The target was a BFN domain-containing protein from Desulfovibrionaceae.

Target sequence: MVEMKVYGLALDEDTQVPVLVLKDLAGNTVLPIWIGAMEAMAISLALNGVSLPRPMTHDLLLSTLQALDARVVGVDVVSLQDGTYYAEIQVRQGDALRRVDCRPSDGIALALRAEAPISVHEDVLAQAATDSLQETGTGGTPVLTTEDADKWSDMLEKLNVEETKYKM

Starting minibinder: HSEEVERRIRRLERMIRFDEGFIRLNKNYLERHGGGGEDAEDVRIYIEFLERKKEEAEEELRRLQ

Co-folded model of the target and the binder:
Amino acid sequence: MVEMKVYGLALDEDTQVPVLVLKDLAGNTVLPIWIGAMEAMAISLALNGVSLPRPMTHDLLLSTLQALDARVVGVDVVSLQDGTYYAEIQVRQGDALRRVDCRPSDGIALALRAEAPISVHEDVLAQAATDSLQETGTGGTPVLTTEDADKWSDMLEKLNVEETKYKM
Amino acid sequence: HSEEVERRIRRLERMIRFDEGFIRLNKNYLERHGGGGEDAEDVRIYIEFLERKKEEAEEELRRLQ
């Protein structure tokens, strides 16, 4: 497992689909994940510390876990199958550790609210990099390294990435 | 300008493009759902936040130019 941070959100200008951008702690690997508008809003609100007058779904999910004396320990992106990412929420309740299947967008929206670590399995990063090399930037999930610095700068410009406030 | 100021200008321009894009995305969401779904108020609050964030970035950009 590779620990990653939310680098920011971007908008794919061709498709108008939001993109969640993850980056490893060293800054060597970037993983973009295309997500839905509402999930992007949930992530953006958490990143910017914006409170709504009513709890939204991810706020409610965290409160429900807390009401059961359960904690979010982490969120892992565990597989990439046919262009779909699979993630799991790690939940601790007493001595029990449970894994709950989720979309990466939902798991990450929850992790941000719980201040829990986000990790990606090495096989996912390897598969995403392989798929990116075989795609022309449509339908694939590109993974870039520091060795591709010019491409990385070009990709970030095209994605209109909003960096997190920690980078400010 | 210095390189530091030029980097700040580029960052502000990216922030403005991001906010414009996400404002448009969320306004389109409201239109598709008739502006009346349970989440419409949340989306309107988010749009208002994005509009304020964009205005602040535009003001700072004007001061640097």
């Amino acid at each position: 497992m590779v620990e990653m941070k939310v680098y920011g959100l971007a908008l794919d200008e061709d498709t108008q689909v939001p993109v969640l951008v993850l980056k490893d702690l060293a800054g060597n690997t970037v993983l973009p994940i295309w997500i839905g508008a509402m999930e992007a809003m949930a992530i953006s609100l958490a990143l910017n510390g914006v409170s709504l007058p009513r709890p939204m779904t991810h706020d409610l999910l965290l409160s429900t876990l807390q009401a059961l004396d359960a904690r979010v320990v982490g969120v892992d992106v565990v597989s990439l199958q046919d262009g779909t990412y699979y993630a799991e929420i790690q939940v601790r309740q007493g001595d029990a550790l449970r894994r709950v299947d989720c979309r990466p967008s939902d798991g990450i929206a929850l992790a941000l609210r719980a201040e829990a670590p986000i990790s990606v399995h090495e096989d996912v990063l390897a598969q995403a990099a392989t798929d990116s090399l075989q795609e022309t930037g449509t339908g694939g999930t590109p993974v870039l390294t520091t060795e591709d610095a010019d491409k990385w700068s070009d990709m970030l410009e095209k994605l209109n990435v909003e960096e997190t406030k920690y980078k400010m | 300008h210095s390189e530091e100021v030029e980097r700040r200008i580029r960052r502000l321009e990216r922030m403005i493009r991001f906010d414009e894009g996400f404002i448009r995305l969320n306004k389109n969401y409201l239109e598709r759902h008739g502006g009346g779904g349970e989440d419409a108020e949340d989306v309107r609050i988010y749009i208002e936040f994005l509009e304020r964030k964009k205005e602040e970035a535009e003001e700072e950009l004007r001061r640097l130019q």

Every structure and outcome here reflects a computed view of the interface, not a laboratory measurement.

The first variant combined L25Y and Y29E on the binder's first helix, where Leu25 lay against the target's Pro18 and Ala37, and Tyr29 against its Met38. With both substitutions, predicted binding weakened, so the starting design remained the baseline. Tyr25 additionally reached the target's Leu11 and Gln16, but Glu29 left Met38 and only grazed Ala37. Trading a ring for a carboxylate beside methionine may have been costly, although the two changes were not separated.

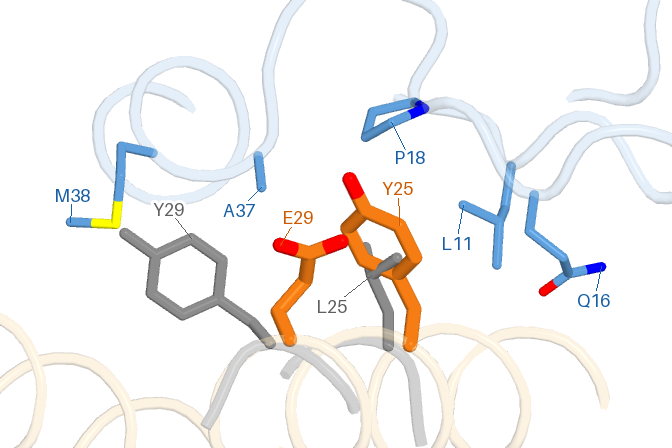
L25Y and Y29E near the target's Leu11, Gln16, Pro18, Ala37 and Met38, with old side chains gray, new ones orange and target residues blue. Dashes in these pictures mark polar contacts in a single prediction; some don't hold up in repeat predictions, and the text doesn't count them.

G21L and R24L replaced binder residues that just brushed the target's Leu11 and Gln16, respectively. According to the prediction, this variant bound worse than the baseline. Leu21 settled against Leu11, while Leu24 found no lasting partner. The binder's Phe22 exchanged the target's Ala10 for Ala40, but the contacts offered no clear explanation.

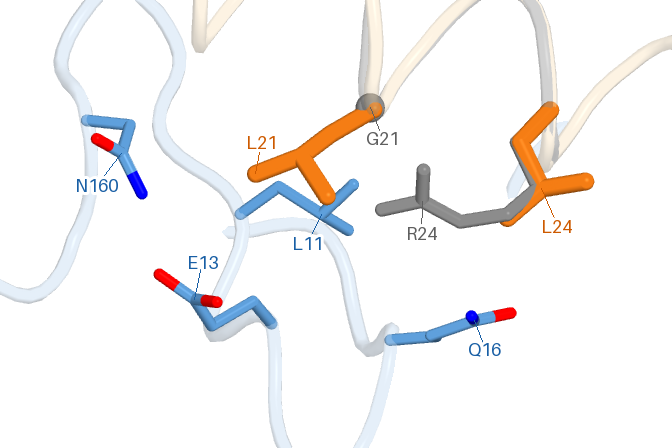
G21L and R24L beside the target's Leu11, Glu13, Gln16 and Asn160.

Next came R11K and Y46A. The binder's Arg11 formed a salt bridge with the target's Glu163, while Tyr46, on the second helix, nestled among the target's Met41, Ser44 and Leu45 and hydrogen-bonded to Ser44. With these included, the binder was predicted to underperform the baseline badly. Lys11 preserved the salt bridge, but Ala46 retained only Met41, making the missing ring the likelier cause.

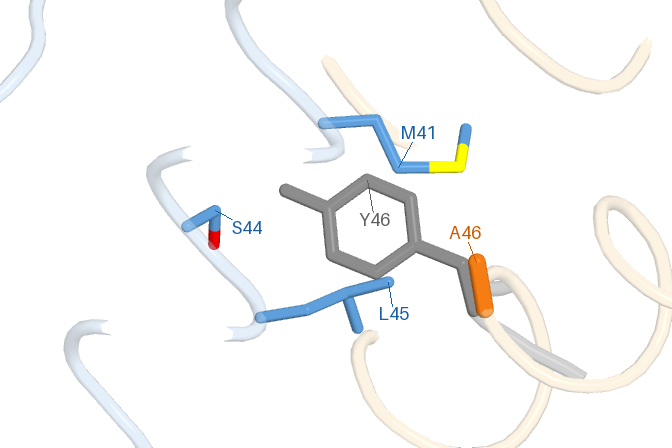
Y46A with the target's Met41, Ser44 and Leu45.

D42E and F49L altered the second helix, where Asp42 rested on the target's Leu52 and Phe49 on its Asn48 and Val50. Incorporating them reduced predicted affinity. Glu42 extended to the target's Met56, but Leu49 hardly reached either former partner, and the binder's Arg11 lost its salt bridge. Leucine may have been too small to cover this loop edge.

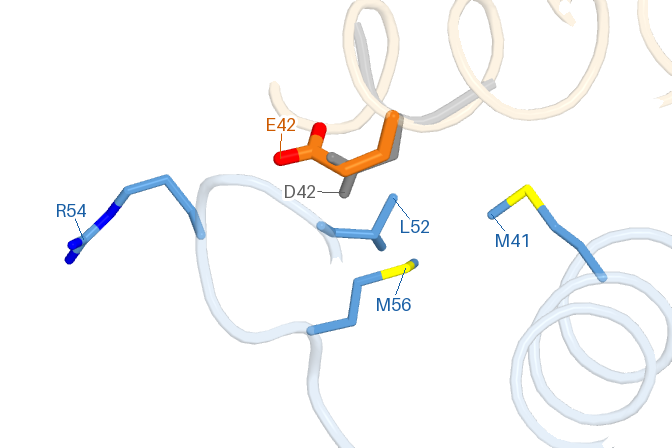
D42E among the target's Met41, Leu52, Arg54 and Met56.

R11E reversed the binder charge that paired with the target's Glu163. It rendered the binder neither more nor less potent in the prediction, and was not kept. Glu11 now sat near a like charge with no apparent penalty, suggesting that the salt bridge had contributed little.

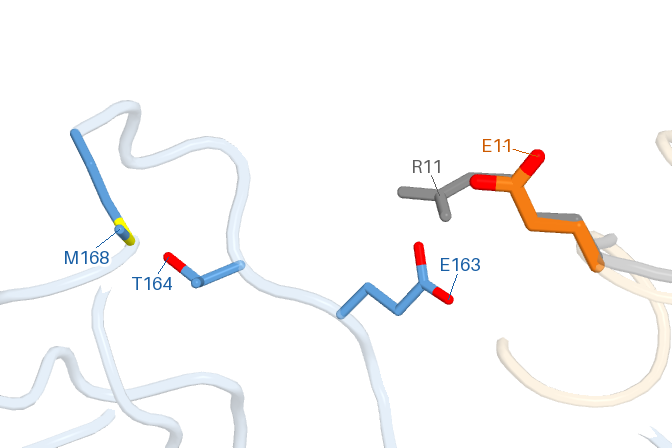
R11E near the target's Glu163, Thr164 and Met168.

R24A and I45A trimmed the binder's Arg24, which skimmed the target's Gln16, and Ile45, which leaned on its Leu52 and Pro53. With this pair, modelled binding held steady, and the baseline stood. Ala24 made no persistent contact and Ala45 only grazed Leu52, so neither original side chain appeared essential.

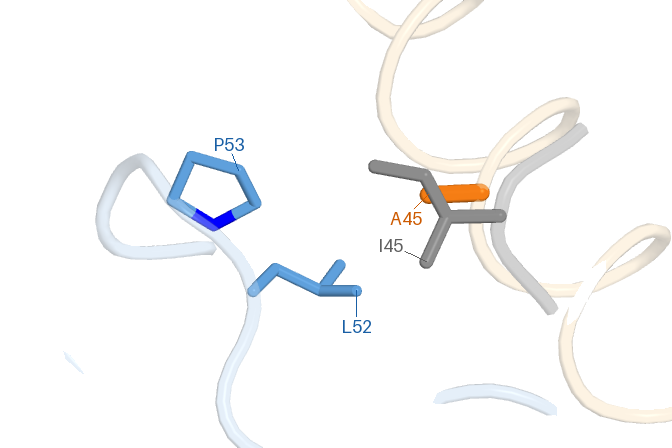
I45A opposite the target's Leu52 and Pro53.

D19H replaced a first-helix aspartate lying close to the target's equally negative Glu162. According to the prediction, the variant bound better, and it became the baseline. His19 made only glancing contact with Glu162, and the binder's Lys53 lost its salt bridge to that residue. Relief of charge repulsion probably outweighed the lost pairing.

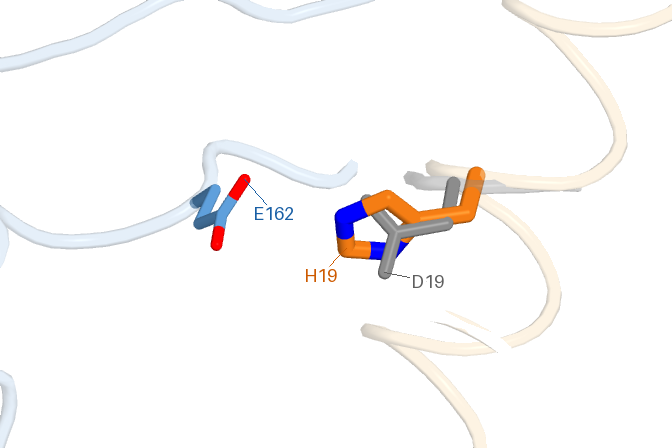
D19H beside the target's Glu162.

R11E was then paired with Y46L, changing the binder's partner for the target's Glu163 and its ring against Met41, Ser44 and Leu45. Carrying both, the binder was expected to fall far short of the baseline. Glu11 had no stable partner, and Leu46 kept Met41 and Leu45 but lost Ser44. Since R11E alone had been neutral, the result pointed to position 46, where an aliphatic side chain seemed a poor stand-in for a flat ring.

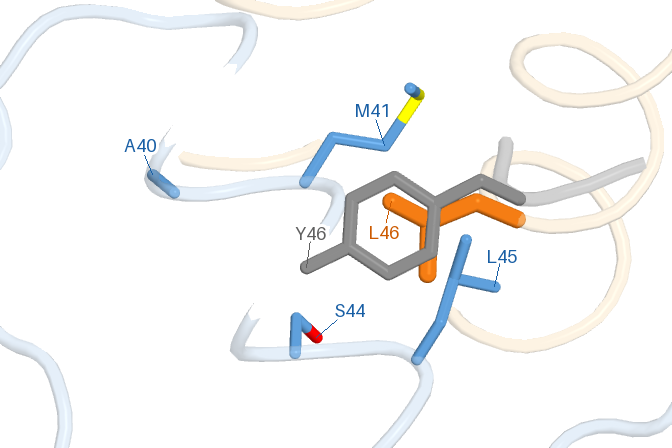
Y46L with the target's Ala40, Met41, Ser44 and Leu45.

Another variant joined R11E to Y46F, again changing the binder residues that met the target's Glu163 and its Met41, Ser44 and Leu45. Incorporating these did not appreciably alter predicted affinity, and neither was adopted. Glu11 again went unpaired, while Phe46 covered all of the tyrosine's partners in a shifted pose, without the hydrogen bond. The ring appeared to matter more than the hydroxyl.

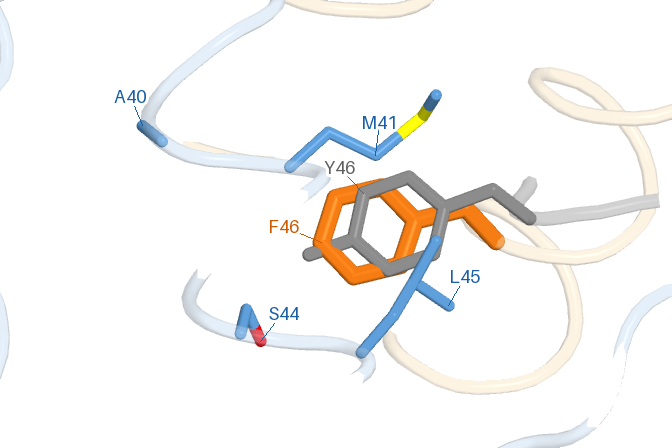
Y46F against the target's Ala40, Met41, Ser44 and Leu45.

R8V changed a residue early in the binder's first helix that had no consistent contact with the target. It left the binder about as potent as the baseline in the prediction, and was set aside. Val8 was equally uninvolved, as would suit a position outside the interface.

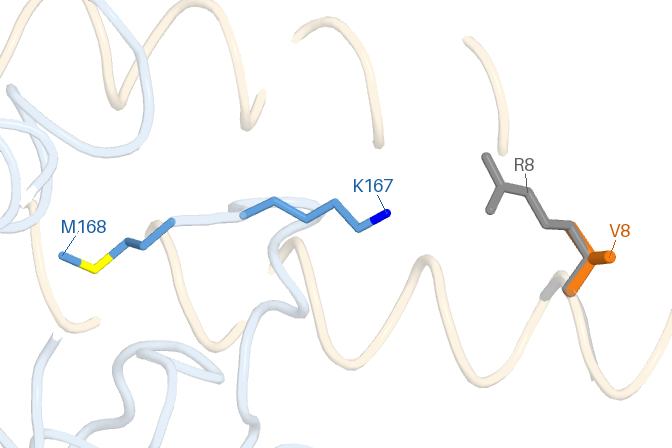
R8V with the target's Lys167 and Met168.

F22N and L25F came together. The binder's Phe22 sat on the target's strand residues Ala10, Leu11 and Pro18, and Leu25 bridged Pro18 and Ala37. With these substitutions, predicted binding weakened sharply. The complex could not be placed reliably, so no new contacts could be read. A small polar amide would suit that nonpolar patch poorly, though crowding by Phe25 could also have contributed.

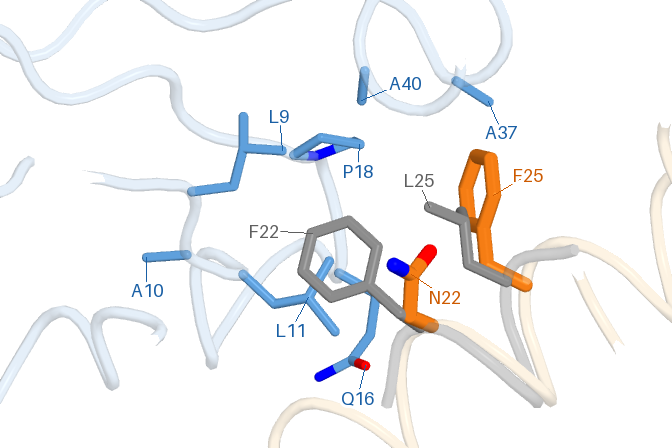
F22N and L25F with the target's Ala10, Leu11, Pro18 and Ala37.

Y46F, on its own, removed the hydroxyl from the binder ring that lay on the target's Met41, Ser44 and Leu45. According to the prediction, it bound much like the baseline, which was retained. Phe46 kept those neighbors, again suggesting that the hydrogen bond to Ser44 was dispensable. The pose shifted, and the binder's Phe22 moved from the target's Ala10, Leu11 and Pro18 to Ala40. Similar movement had accompanied Ala46 and Leu46, so it was unlikely by itself to explain their large losses.

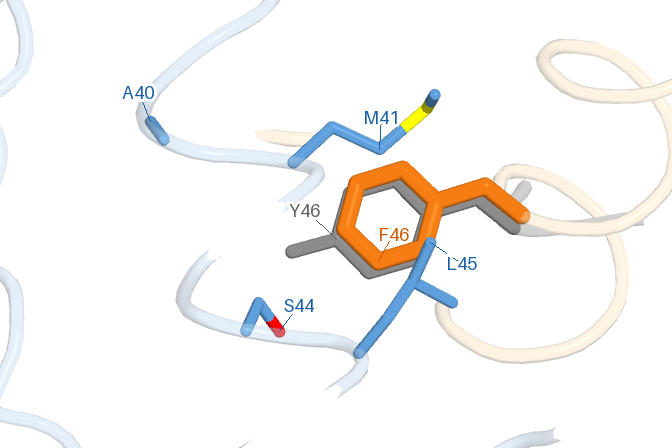
Y46F alongside the target's Ala40, Met41, Ser44 and Leu45.

F22W and I45L altered the binder's ring on the target's Ala10, Leu11 and Pro18, and its contact with Leu52 and Pro53. With both present, the binder was predicted to trail the baseline. Leu45 of the binder kept the same partners, whereas Trp22 lay on the target's Leu9, Pro18 and Ala40, and the binder's Phe18 lost Leu9. The larger indole may have displaced its neighbor, although it was not tested alone.

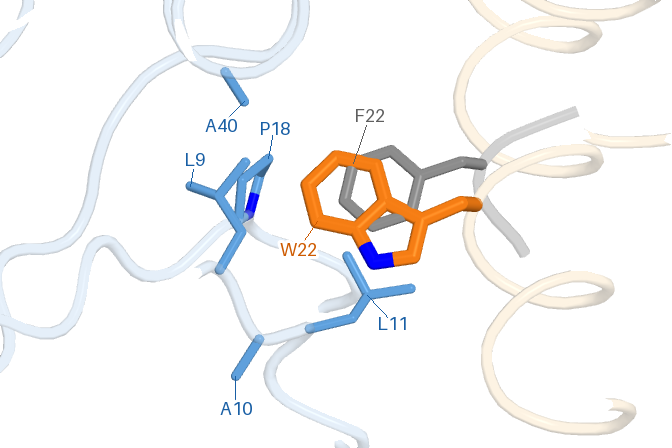
F22W among the target's Leu9, Ala10, Leu11, Pro18 and Ala40.

R11E was next combined with Y29W, replacing the binder's salt bridge to the target's Glu163 and its tyrosine on Met38. Incorporating them boosted predicted affinity, and both entered the baseline. Glu11 made no regular contact, while Trp29 stayed on Met38. Given the earlier neutrality of R11E, tryptophan was the probable source, perhaps because its broader face covered the methionine better.

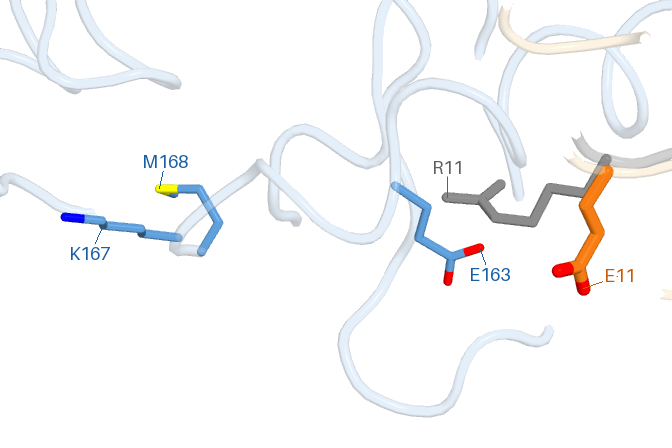
R11E near the target's Glu163, Lys167 and Met168.

D42R reversed the charge of the binder residue resting on the target's Leu52. It made the binder no more or less potent in the prediction, and Asp42 stayed. In a shifted pose, Arg42 kept Leu52, reached the target's Met56 and hydrogen-bonded to its Pro55 backbone. These additions brought no evident return, perhaps because ordering a flexible side chain has a cost.

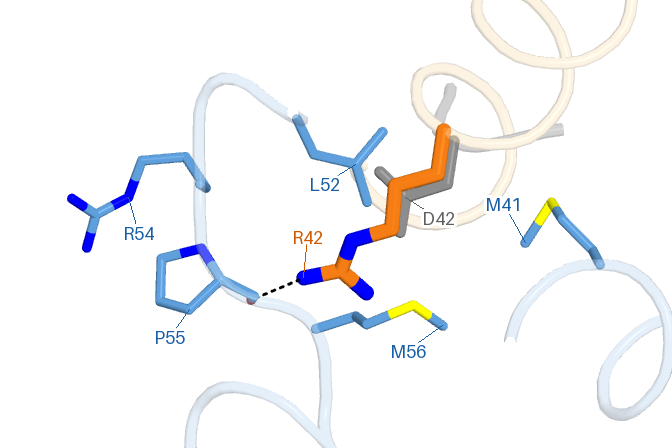
D42R along the target's Leu52, Arg54, Pro55 and Met56.

L25I changed the branching of the binder's leucine on the target's Pro18 and Ala37. With isoleucine, computed binding was essentially unchanged, as was the baseline. Ile25 kept Pro18 and traded Ala37 for Leu11, while the binder's Arg24 gained a salt bridge to the target's Glu13. Either aliphatic shape seemed to serve.

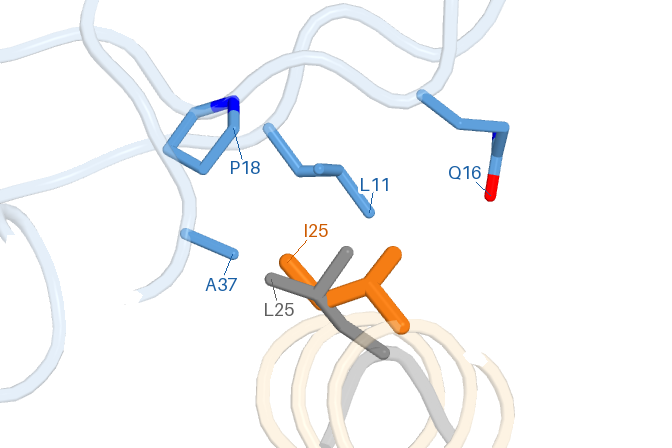
L25I with the target's Leu11, Gln16, Pro18 and Ala37.

Y46F and F49Q changed the binder rings facing the target's Met41, Ser44 and Leu45, and its Asn48 and Val50, respectively. According to the prediction, this variant bound less well than the baseline. Phe46 held its neighbors, but Gln49 touched only Val50, and some first-helix contacts rearranged. As Y46F had been tolerated before, losing the ring at 49 was the likelier cause, consistent with the Leu49 variant.

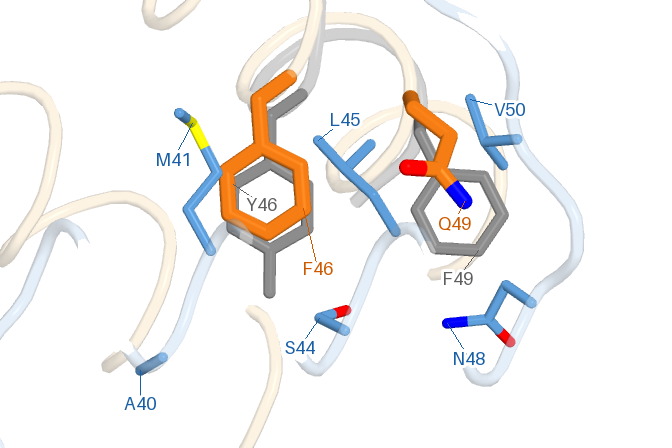
Y46F and F49Q against the target's Met41, Ser44, Leu45, Asn48 and Val50.

E3P and N26Y replaced two first-helix binder residues, neither of which had a lasting hold on the target. With these included, the binder was predicted to outbind the baseline, and both were kept. Pro3 remained out of contact, while Tyr26 lay against the target's helical Ala37 and Met41 and hydrogen-bonded to their backbone. That new footing was a plausible explanation, though an effect of proline at the start of the binder's helix could not be excluded.

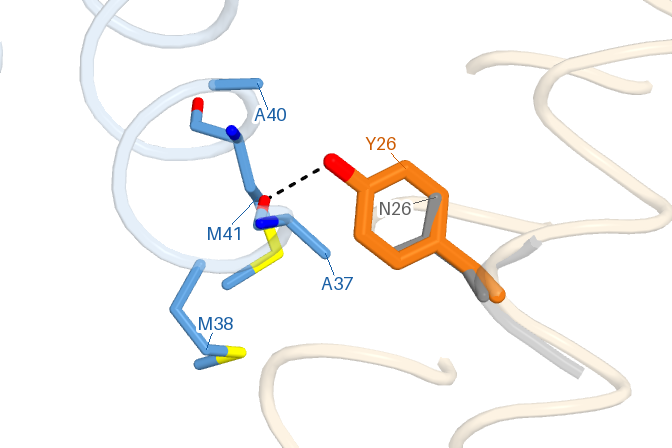
N26Y beside the target's Ala37, Met38, Ala40 and Met41.

This variant was the best overall, carrying E3P, R11E, D19H, N26Y and Y29W. Its interface was modelled with confidence, and it was predicted to bind far better than the starting design.

Final sequence: HSPEVERRIRELERMIRFHEGFIRLYKNWLERHGGGGEDAEDVRIYIEFLERKKEEAEEELRRLQ

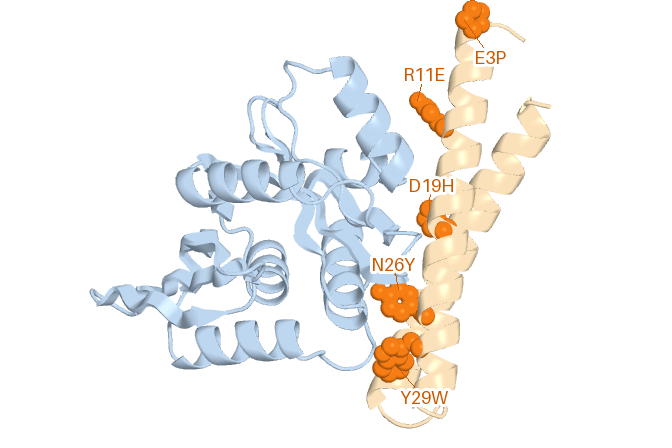
The final complex, with the target pale blue, the binder pale orange and side chains that differ from the start as orange spheres.

Taken together, the predictions favored aromatic side chains spread over a largely nonpolar target surface. The clearest preference was for tyrosine or phenylalanine at binder position 46, against the target's Met41, Ser44 and Leu45. Paired substitutions also supported the binder's Phe22 on the target's Ala10, Leu11 and Pro18, Phe49 on Asn48 and Val50, Trp29 on Met38, and Tyr26 on Ala37 and Met41. Leucine or isoleucine served at binder position 25, while positions 8, 11, 24, 42 and 45 tolerated some change.

The predictions disfavored an acid at binder position 19, beside the target's Glu162, and variants that gave up the rings at 22, 29, 46 or 49 or enlarged Phe22 to tryptophan. Extra salt bridges and hydrogen bonds at the margins did not reliably improve predicted binding.